Designing an antibody Fv against a DUF3343 domain-containing protein

The site on this target, a DUF3343 domain-containing protein from Eubacteriales, poses a problem of mixed chemistry. Its helices and loops set acidic and basic side chains among a tyrosine, glutamines and small aliphatic residues. A binder has to cover the nonpolar parts while offering suitable partners to the charged and polar groups.

Target sequence: MNNKKCYLFFSGYYVVSTASQLLARYQVSNRIVRAPVYLRDSCNFAVLIDAEDEQRSLTLLEKAKIALEKKAYTAKTM

Starting Fv: VH: QVQLQESGPGLVKPSETLSLTCTVSGGSISSSKYFWTWIRQSPGKGLEWIGHIRHSGSTSYNPSLKSRLTISIDTSKTQFSLKLSSVTAADTAIYYCVRRHPDIGLDIWGQGTMVTVSS VL: DIQMTQSPSSLSASVGDRVTITCQASQDLLLGVNWYQQKPGKAPKLLIYDSSKLQTGVPSRFSGSGSGTDFTFTISSLQPEDIATYFCQHEDGSLIAFGGGTKVEIK

The two are predicted to dock like this:
Amino acid sequence: MNNKKCYLFFSGYYVVSTASQLLARYQVSNRIVRAPVYLRDSCNFAVLIDAEDEQRSLTLLEKAKIALEKKAYTAKTM
Amino acid sequence: QVQLQESGPGLVKPSETLSLTCTVSGGSISSSKYFWTWIRQSPGKGLEWIGHIRHSGSTSYNPSLKSRLTISIDTSKTQFSLKLSSVTAADTAIYYCVRRHPDIGLDIWGQGTMVTVSS
Amino acid sequence: DIQMTQSPSSLSASVGDRVTITCQASQDLLLGVNWYQQKPGKAPKLLIYDSSKLQTGVPSRFSGSGSGTDFTFTISSLQPEDIATYFCQHEDGSLIAFGGGTKVEIK
């Protein structure tokens, strides 16, 4: 049950990269991944985090004024 | 009503391992919200963060101590612990266990325990 | 790593005085600072978080302000029970770090 993941989506790859670096600086483990086809929107890439880190990640993004477009959850481990 | 209490030997010989346990009462340490934290205080270095552990066992350590440091958690006993190997006089301090709320801060502190490194 | 310079290291003031303590960070702080009170022989107690938010149960004479690199803690009217050492703290970057402390005494 702790293997649930959360995808964080942004307006473009530059913003994805910036968000990933911010989260890593604050010890939130994350990877930039190619988004699953059924979740894609503005950008083909997303930041993948453990779902348990979602609220901390959202707080960091908000304070850094990095606009999140949407989030999505996996029902399965990646 | 959550309370934290440090326990362990107050005197440790140089080169040996300092070992402390924090017992959490009035609540659970199984929540994913909190970071269970060790902080020490000495006249020379003031307040110094040692590291923390999450309910999952995930740790983060102060780089200056990382090579000598182990923090562990036992959720069934509602305890988390600190081991610091190869101690010297520089490790003499009051050691606190502390609950960290990620949106607030270090909001619940143990009373602290004095650990002296002396031969 | 981000250094915190807290000043003054000590101060003496009269009951009723406004007391101001500052912390300066070597780099901009995203998450701001927290402020703690430590009375002799006791563990620190959180007073202010997120630079300016008052922790539950803390008297309103305590306040904090600032952003970026410069942060201020204020006691609007010093009381005898406010004799303590005060610390700022941040958790930006990979470390949690404290200022050196300010010892506040009554004249």
């Amino acid at each position: 049950m702790n293997n649930k993941k959360c995808y964080l989506f942004f307006s473009g790859y530059y913003v994805v990269s910036t968000a990933s670096q911010l989260l890593a600086r604050y010890q939130v483990s994350n990877r930039i991944v190619r988004a699953p086809v059924y979740l894609r929107d503005s950008c083909n890439f997303a930041v993948l985090i453990d779902a348990e880190d979602e609220q901390r990640s959202l707080t960091l993004l908000e304070k850094a004024k990095i606009a999140l477009e949407k989030k999505a959850y996996t029902a399965k481990t990646m | 009503q959550v309370q934290l209490q440090e326990s362990g030997p107050g005197l440790v010989k140089p080169s040996e391992t300092l070992s402390l346990t924090c017992t959490v009462s009035g609540g659970s340490i199984s929540s994913s919200k909190y970071f269970w934290t060790w902080i020490r205080q000495s006249p020379g270095k003031g307040l110094e963060w040692i590291g923390h552990i999450r309910h999952s066992g995930s740790t983060s350590y102060n780089p200056s101590l990382k090579s000598r440091l182990t923090i562990s958690i036992d959720t069934s006993k509602t305890q988390f612990s600190l081991k610091l190997s190869s101690v010297t006089a520089a490790d003499t301090a009051i050691y606190y266990c502390v609950r960290r709320h990620p949106d607030i801060g270090l909001d619940i502190w143990g009373q602290g325990t004095m650990v002296t490194v002396s031969s | 790593d981000i250094q915190m310079t807290q000043s003054p290291s000590s101060l003496s003031a009269s009951v009723g005085d406004r007391v101001t303590i500052t912390c300066q960070a070597s780099q901009d702080l995203l998450l701001g600072v927290n402020w703690y009170q430590q009375k002799p022989g006791k563990a620190p107690k959180l007073l202010i978080y997120d630079s300016s938010k008052l922790q539950t149960g803390v008297p309103s004479r305590f306040s904090g302000s600032g952003s970026g690199t410069d942060f201020t803690f204020t006691i609007s009217s010093l009381q005898p029970e406010d004799i303590a050492t005060y610390f700022c703290q941040h958790e930006d970057g990979s470390l949690i770090a404290f200022g050196g402390g300010t010892k506040v005494e009554i004249k």

All structures and effects described here are computed, and none has been confirmed by experiment. HC and LC mark residues of the binder's heavy and light chains, while residues without a chain label belong to the target. Numbering runs sequentially along each chain instead of following an antibody scheme.

At the start, HC Arg54 forms a salt bridge with Asp53, HC Ser60 hydrogen bonds to Gln27, and HC Arg100 lies near the like-charged Arg56. LC Leu30 and LC Leu31 lie against Tyr26 and Lys63, and LC Asp50 pairs with Lys63. LC Asp92 hydrogen bonds to Tyr26, and the LC Ser94 backbone to Gln27. Each variant is compared with the working design, the best one found up to that point.

1. Q: What happens on changing LC leucine 30 to phenylalanine, in CDR-L1? A: No real change is expected. The leucine rests against Tyr26, Lys63 and Ala64, and the larger ring keeps all three while reaching Leu22. HC Phe35 and LC Ser94 gain contact with Gln27, but LC Leu31 loses Leu60. Either hydrophobic side chain seems to serve here, and the working design keeps leucine.

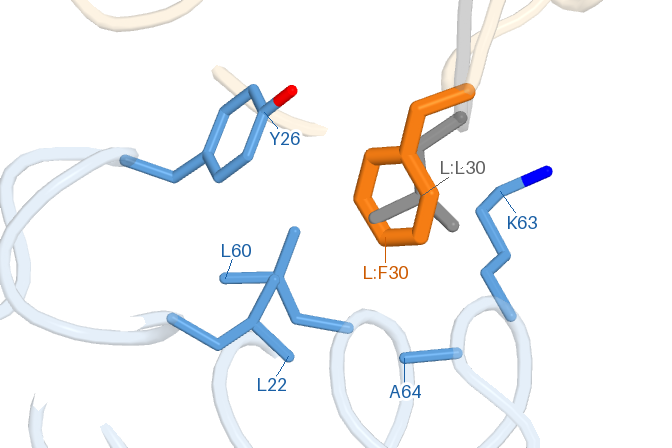
LC leucine 30 to phenylalanine, with the old side chain in gray, the new one in orange, and target residues Leu22, Tyr26, Leu60, Lys63 and Ala64 in blue. Throughout, dashed lines are the polar contacts of just the one model drawn; only those that persist from model to model count as bonds in the text.

2. Q: How does the design fare with HC serine 56 to tyrosine in CDR-H2, together with LC aspartate 50 to tyrosine in CDR-L2? A: The pair is expected to hurt and is dropped. The serine only grazes Glu52, whereas the aspartate makes a salt bridge with Lys63. The variant has no reliable predicted binding arrangement, so its contacts cannot be read. Removing the lysine's charged partner is a plausible cause, but the two mutations cannot be separated.

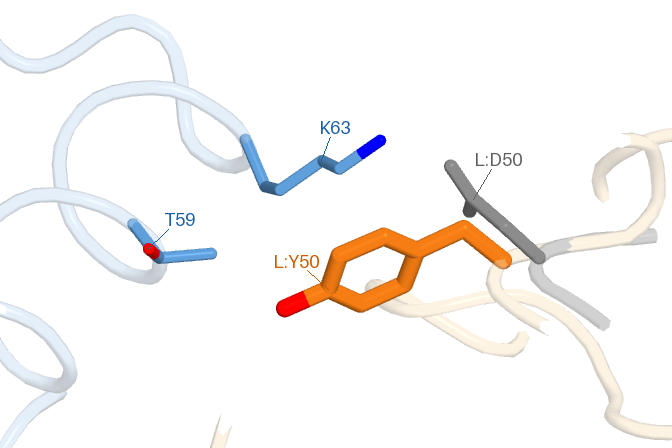
LC aspartate 50 to tyrosine, with target Thr59 and Lys63.

3. Q: What does LC leucine 30 to tyrosine do? A: It is expected to hurt, so leucine stays. In place of the leucine's packing against Tyr26, Lys63 and Ala64, there is no dependable model of the complex. Since phenylalanine is tolerated, the ring itself is unlikely to be the trouble. The added hydroxyl may be too long or too polar for this largely nonpolar patch.

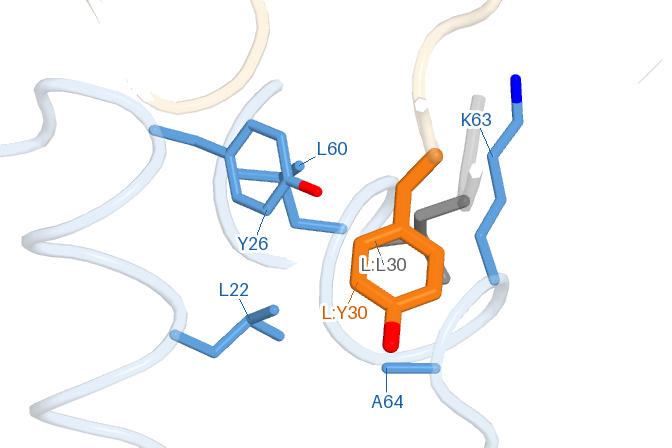
LC leucine 30 to tyrosine, with target Leu22, Tyr26, Leu60, Lys63 and Ala64.

4. Q: What follows from HC proline 102 to tryptophan, in CDR-H3? A: This mutation is expected to help, and it enters the working design. Proline makes no consistent contact, while the indole lies against Gln55, Arg56 and Thr59. A broad ring can cover the aliphatic parts of these polar helix residues, which probably explains the gain. Elsewhere, HC Ser32 bonds to the Glu52 backbone and LC Ser94 touches Gln27, although HC Ser60 loses its bond to Gln27 and HC Arg54 comes near the like-charged Arg56.

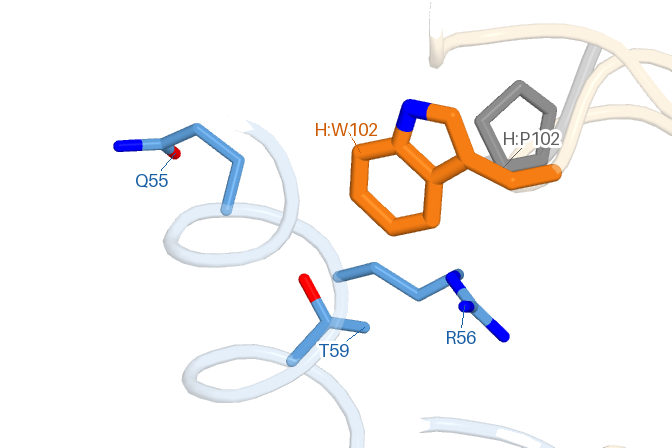
HC proline 102 to tryptophan, with target Gln55, Arg56 and Thr59.

5. Q: What is the effect of HC arginine 54 to serine, in CDR-H2? A: The swap is expected to hurt and is not kept. Arginine pairs with Asp53 but also sits near Arg56. Serine removes both the attraction and the repulsion, making no lasting contact, and HC Ser32 loses its bond to the Glu52 backbone. Having a side chain that reaches Asp53 appears to matter more than relieving the like charge.

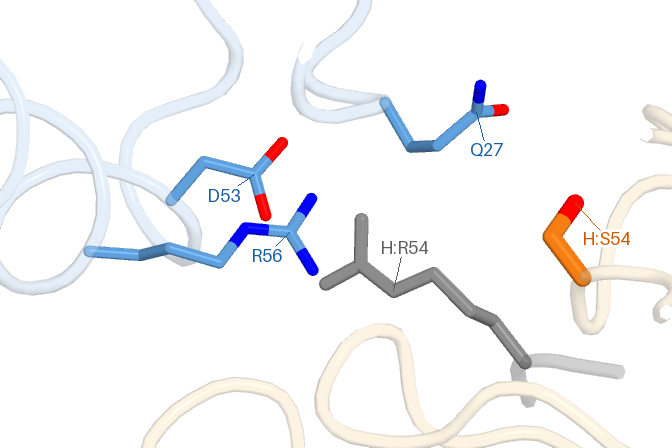
HC arginine 54 to serine, with target Gln27, Asp53 and Arg56.

6. Q: How about HC serine 60 to arginine, also in CDR-H2? A: It is expected to help greatly, and the working design takes it on. The serine by now only brushes Gln27. Arginine lies along that residue and hydrogen bonds to the Ala24 backbone, a job suited to a long side chain tipped with donors. HC Phe35, HC Arg54 and the HC Ser58 backbone also gain contacts with Gln27, while HC Ser32 loses its Glu52 backbone bond and LC Ser94 its packing on Gln27. The gain likely reflects both the new anchor and a closer fit around Gln27.

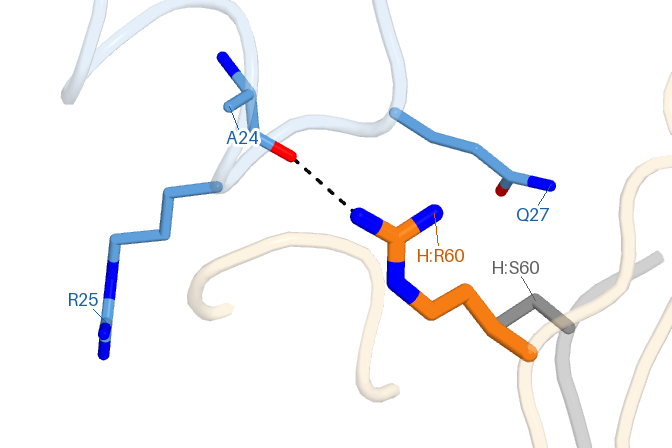
HC serine 60 to arginine, with target Ala24, Arg25 and Gln27.

7. Q: What comes of combining HC serine 32 to arginine in CDR-H1 with LC aspartate 92 to tyrosine in CDR-L3? A: Together they are expected to hurt badly, and neither is kept. The serine rests on Glu52, and the arginine forms salt bridges with the target's Asp50, Glu52 and Asp53. However, HC His55 loses its hydrogen bond to Glu52. LC Asp92, which pairs with Arg25 in the working design, gives way to a ring that hardly meets Arg25 or Tyr26. Neither mutation can be blamed alone, but new salt bridges clearly do not guarantee a better prediction.

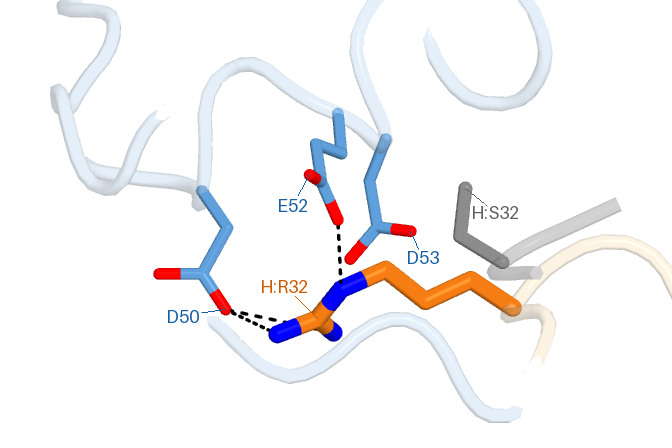
HC serine 32 to arginine, with target Asp50, Glu52 and Asp53.

8. Q: Where does LC serine 52 to aspartate, in CDR-L2, leave the design? A: It is expected to make little difference. Neither side chain holds a contact with the target, so the added charge has no evident partner. The working design stays as it is.

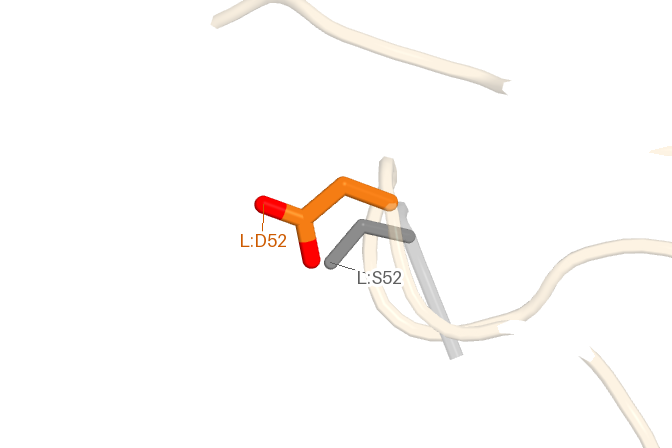
LC serine 52 to aspartate, with no target residue near enough to be drawn.

9. Q: What happens with HC serine 58 to arginine, in CDR-H2? A: This is expected to hurt severely, and serine stays. The serine bonds to Gln27 through both its backbone and its side chain, whereas arginine bonds to Ser29 instead. HC His52 and HC Arg54 also lose contacts with Gln27, and HC His55 loses its bond to Glu52, though HC Ser32 gains one. The bulky side chain seems to upset a network that a small polar residue supports.

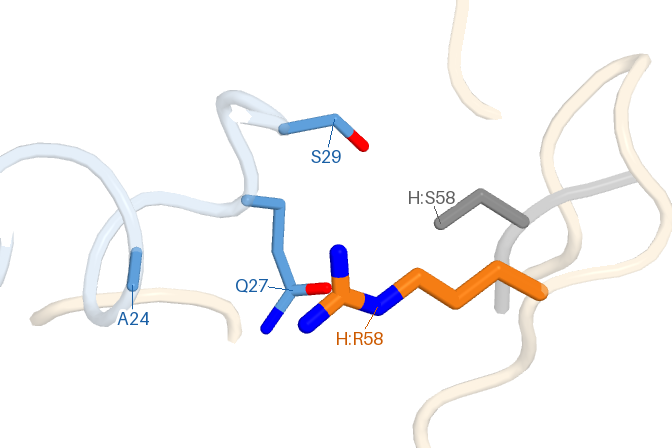
HC serine 58 to arginine, with target Ala24, Gln27 and Ser29.

10. Q: What is the result of HC phenylalanine 35 to valine, in CDR-H1? A: The mutation is expected to hurt a great deal and is set aside. The phenyl ring lies against both Gln27 and Arg56, and with valine the complex cannot be modelled with confidence. A short, branched side chain probably cannot fill the space between those residues.

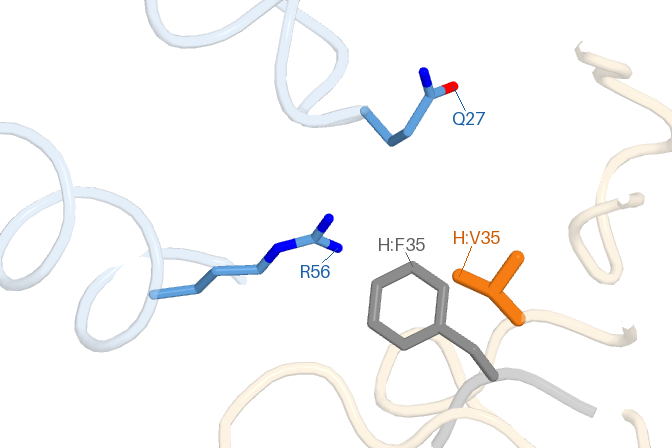
HC phenylalanine 35 to valine, with target Gln27 and Arg56.

11. Q: How does HC arginine 54 to tyrosine fare alongside LC serine 52 to aspartate? A: The combination is expected to help, and both mutations join the working design. Arginine pairs with Asp53, lies against Gln27 and bonds to its backbone, while tyrosine simply hydrogen bonds to Asp53. LC Asp52 again touches nothing and is neutral on its own, so tyrosine is the likely source of the gain. Unlike serine, it still reaches Asp53, which evidently need not have a charged partner. LC Asp92 gains a backbone bond to Arg25, while LC Glu91, LC Gly93 and LC Ser94 lose contacts with Tyr26. These changes do not fully explain why tyrosine outdoes arginine.

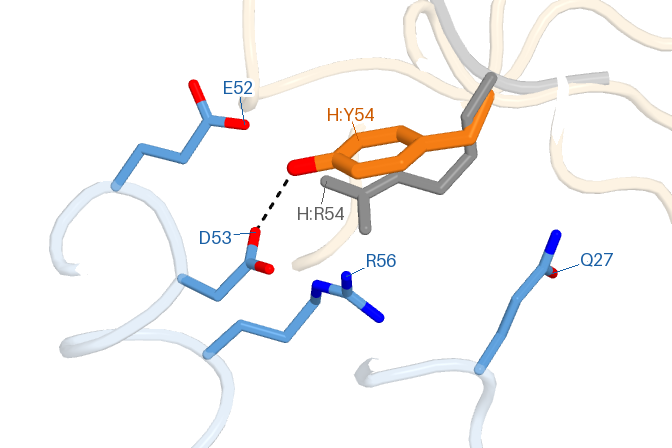
HC arginine 54 to tyrosine, with target Gln27, Glu52, Asp53 and Arg56.

12. Q: What does HC arginine 60 to tyrosine bring? A: It is expected to hurt, and arginine remains. The ring still lies against Gln27 but does not make the bond to the Ala24 backbone. HC Ser58 also loses both of its bonds to Gln27. Covering Gln27 seems to be only part of this position's job.

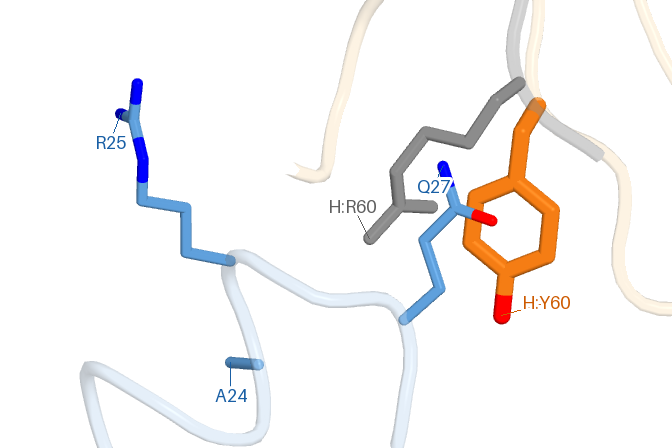
HC arginine 60 to tyrosine, with target Ala24, Arg25 and Gln27.

13. Q: And HC arginine 60 to methionine? A: This too is expected to hurt and is dropped. Methionine is flexible and keeps the Gln27 contact, but it has no donor for Ala24. In CDR-L3, LC Gly93 and LC Ser94 gain backbone bonds to Tyr26 and Arg25 respectively, while LC Asp92 loses its backbone bond to Arg25. The HC Ser58 bonds survive this time, which points to the missing Ala24 bond as the cost shared with tyrosine.

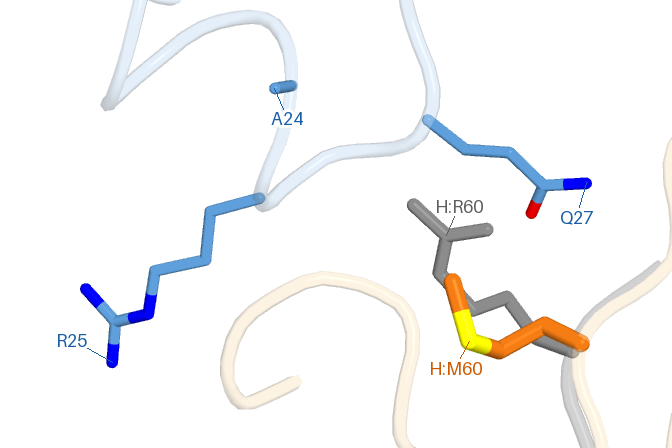
HC arginine 60 to methionine, with target Ala24, Arg25 and Gln27.

14. Q: What follows from HC aspartate 103 to leucine in CDR-H3, paired with LC glutamate 91 to aspartate in CDR-L3? A: The pair is expected to be about neutral and is not carried forward. HC position 103 has no persistent target contact with either residue. LC position 91 goes from none to a glancing touch on Tyr26, so the interface is little altered.

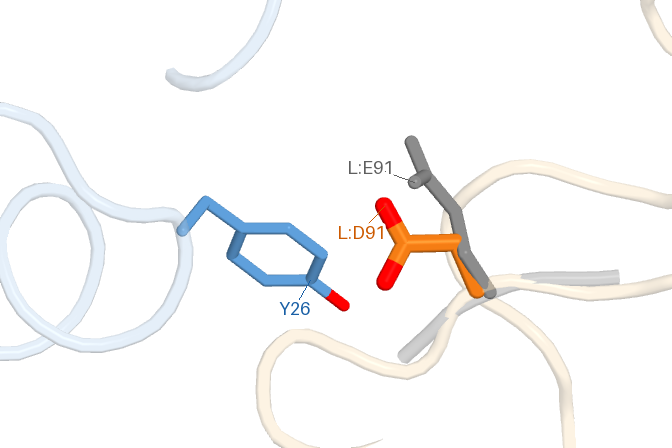
LC glutamate 91 to aspartate, with target Tyr26.

15. Q: What is the effect of LC aspartate 50 to isoleucine? A: It is expected to hurt, so aspartate is retained. The salt bridge with Lys63 gives way to a faint contact. LC Ser94 gains a bond to the Tyr26 backbone, and LC Asp92 loses its backbone bond to Arg25. Lys63 appears to prefer an acidic partner, which also fits the earlier variant with tyrosine here.

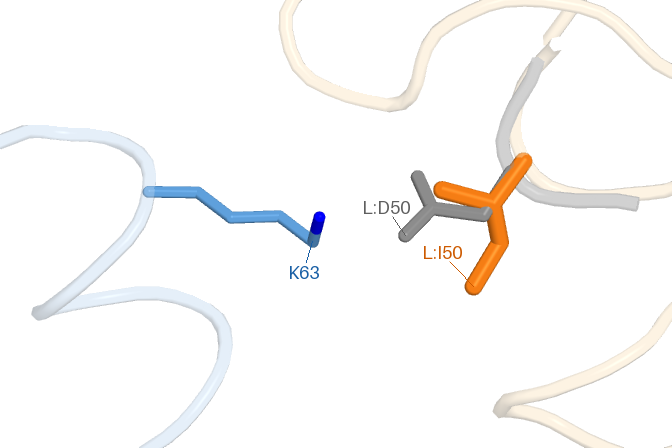
LC aspartate 50 to isoleucine, with target Lys63.

16. Q: What comes of HC histidine 55 to tyrosine with HC arginine 60 to asparagine, both in CDR-H2? A: They are expected to hurt considerably, and neither is kept. Tyrosine preserves the histidine's hydrogen bond to Glu52. Asparagine touches Gln27 but lacks the Ala24 bond, probably because it is too short. The backbone bonds from HC Ser58 to Gln27 and from LC Asp92 to Arg25 also disappear. The loss agrees with the other replacements of HC Arg60, though HC Tyr55 may contribute.

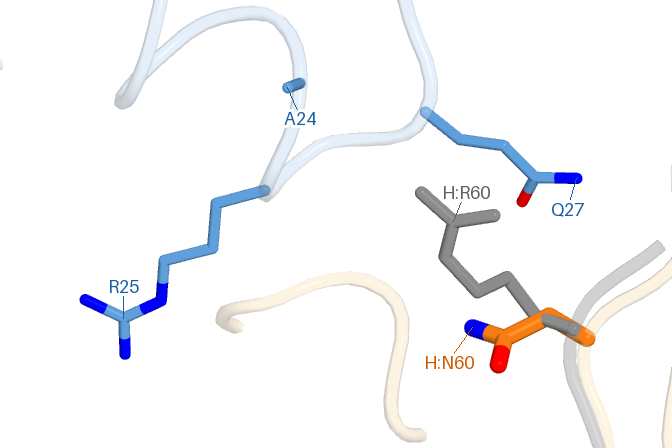
HC arginine 60 to asparagine, with target Ala24, Arg25 and Gln27.

The best design overall is variant 11. It carries HC proline 102 to tryptophan, HC serine 60 to arginine, HC arginine 54 to tyrosine and LC serine 52 to aspartate. Its interface is modelled with confidence, and it is predicted to be far better than the start.

Final Fv: VH: QVQLQESGPGLVKPSETLSLTCTVSGGSISSSKYFWTWIRQSPGKGLEWIGHIYHSGSTRYNPSLKSRLTISIDTSKTQFSLKLSSVTAADTAIYYCVRRHWDIGLDIWGQGTMVTVSS VL: DIQMTQSPSSLSASVGDRVTITCQASQDLLLGVNWYQQKPGKAPKLLIYDSDKLQTGVPSRFSGSGSGTDFTFTISSLQPEDIATYFCQHEDGSLIAFGGGTKVEIK

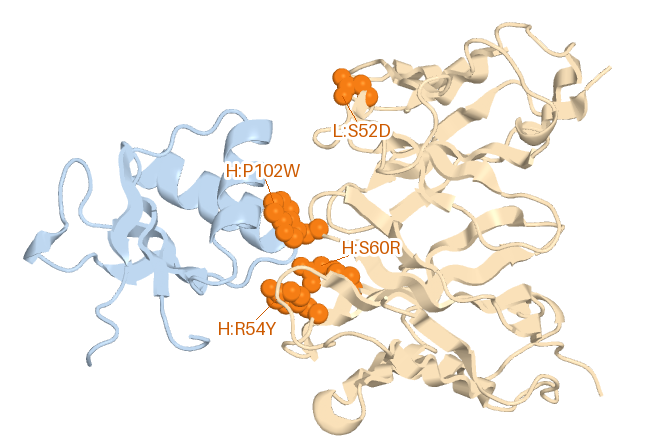
The whole final complex, with the target in pale blue, the binder in pale orange and the side chains that differ from the start as orange spheres.

For this target, the predictions favor a binder that surrounds Gln27. That means an aromatic ring at HC 35, a small serine at HC 58, a hydrogen bond from HC His52, and an arginine at HC 60 that also reaches the Ala24 backbone. They favor tryptophan at HC 102 across Gln55, Arg56 and Thr59, and tyrosine at HC 54 for Asp53, with HC His55 bonding to Glu52. On the light chain, they favor leucine or phenylalanine at LC 30, beside LC Leu31, against Tyr26 and Lys63. Aspartate at LC 50 suits Lys63, and aspartate at LC 92 pairs with Arg25, though its role is not tested alone.

The predictions argue against shrinking HC 35 or HC 54, placing a bulky arginine at HC 58, giving up the Ala24 bond at HC 60, putting tyrosine at LC 30, or removing the acid at LC 50. Little is expected from mutations that leave a side chain out of contact with the target, as at LC 52 and HC 103.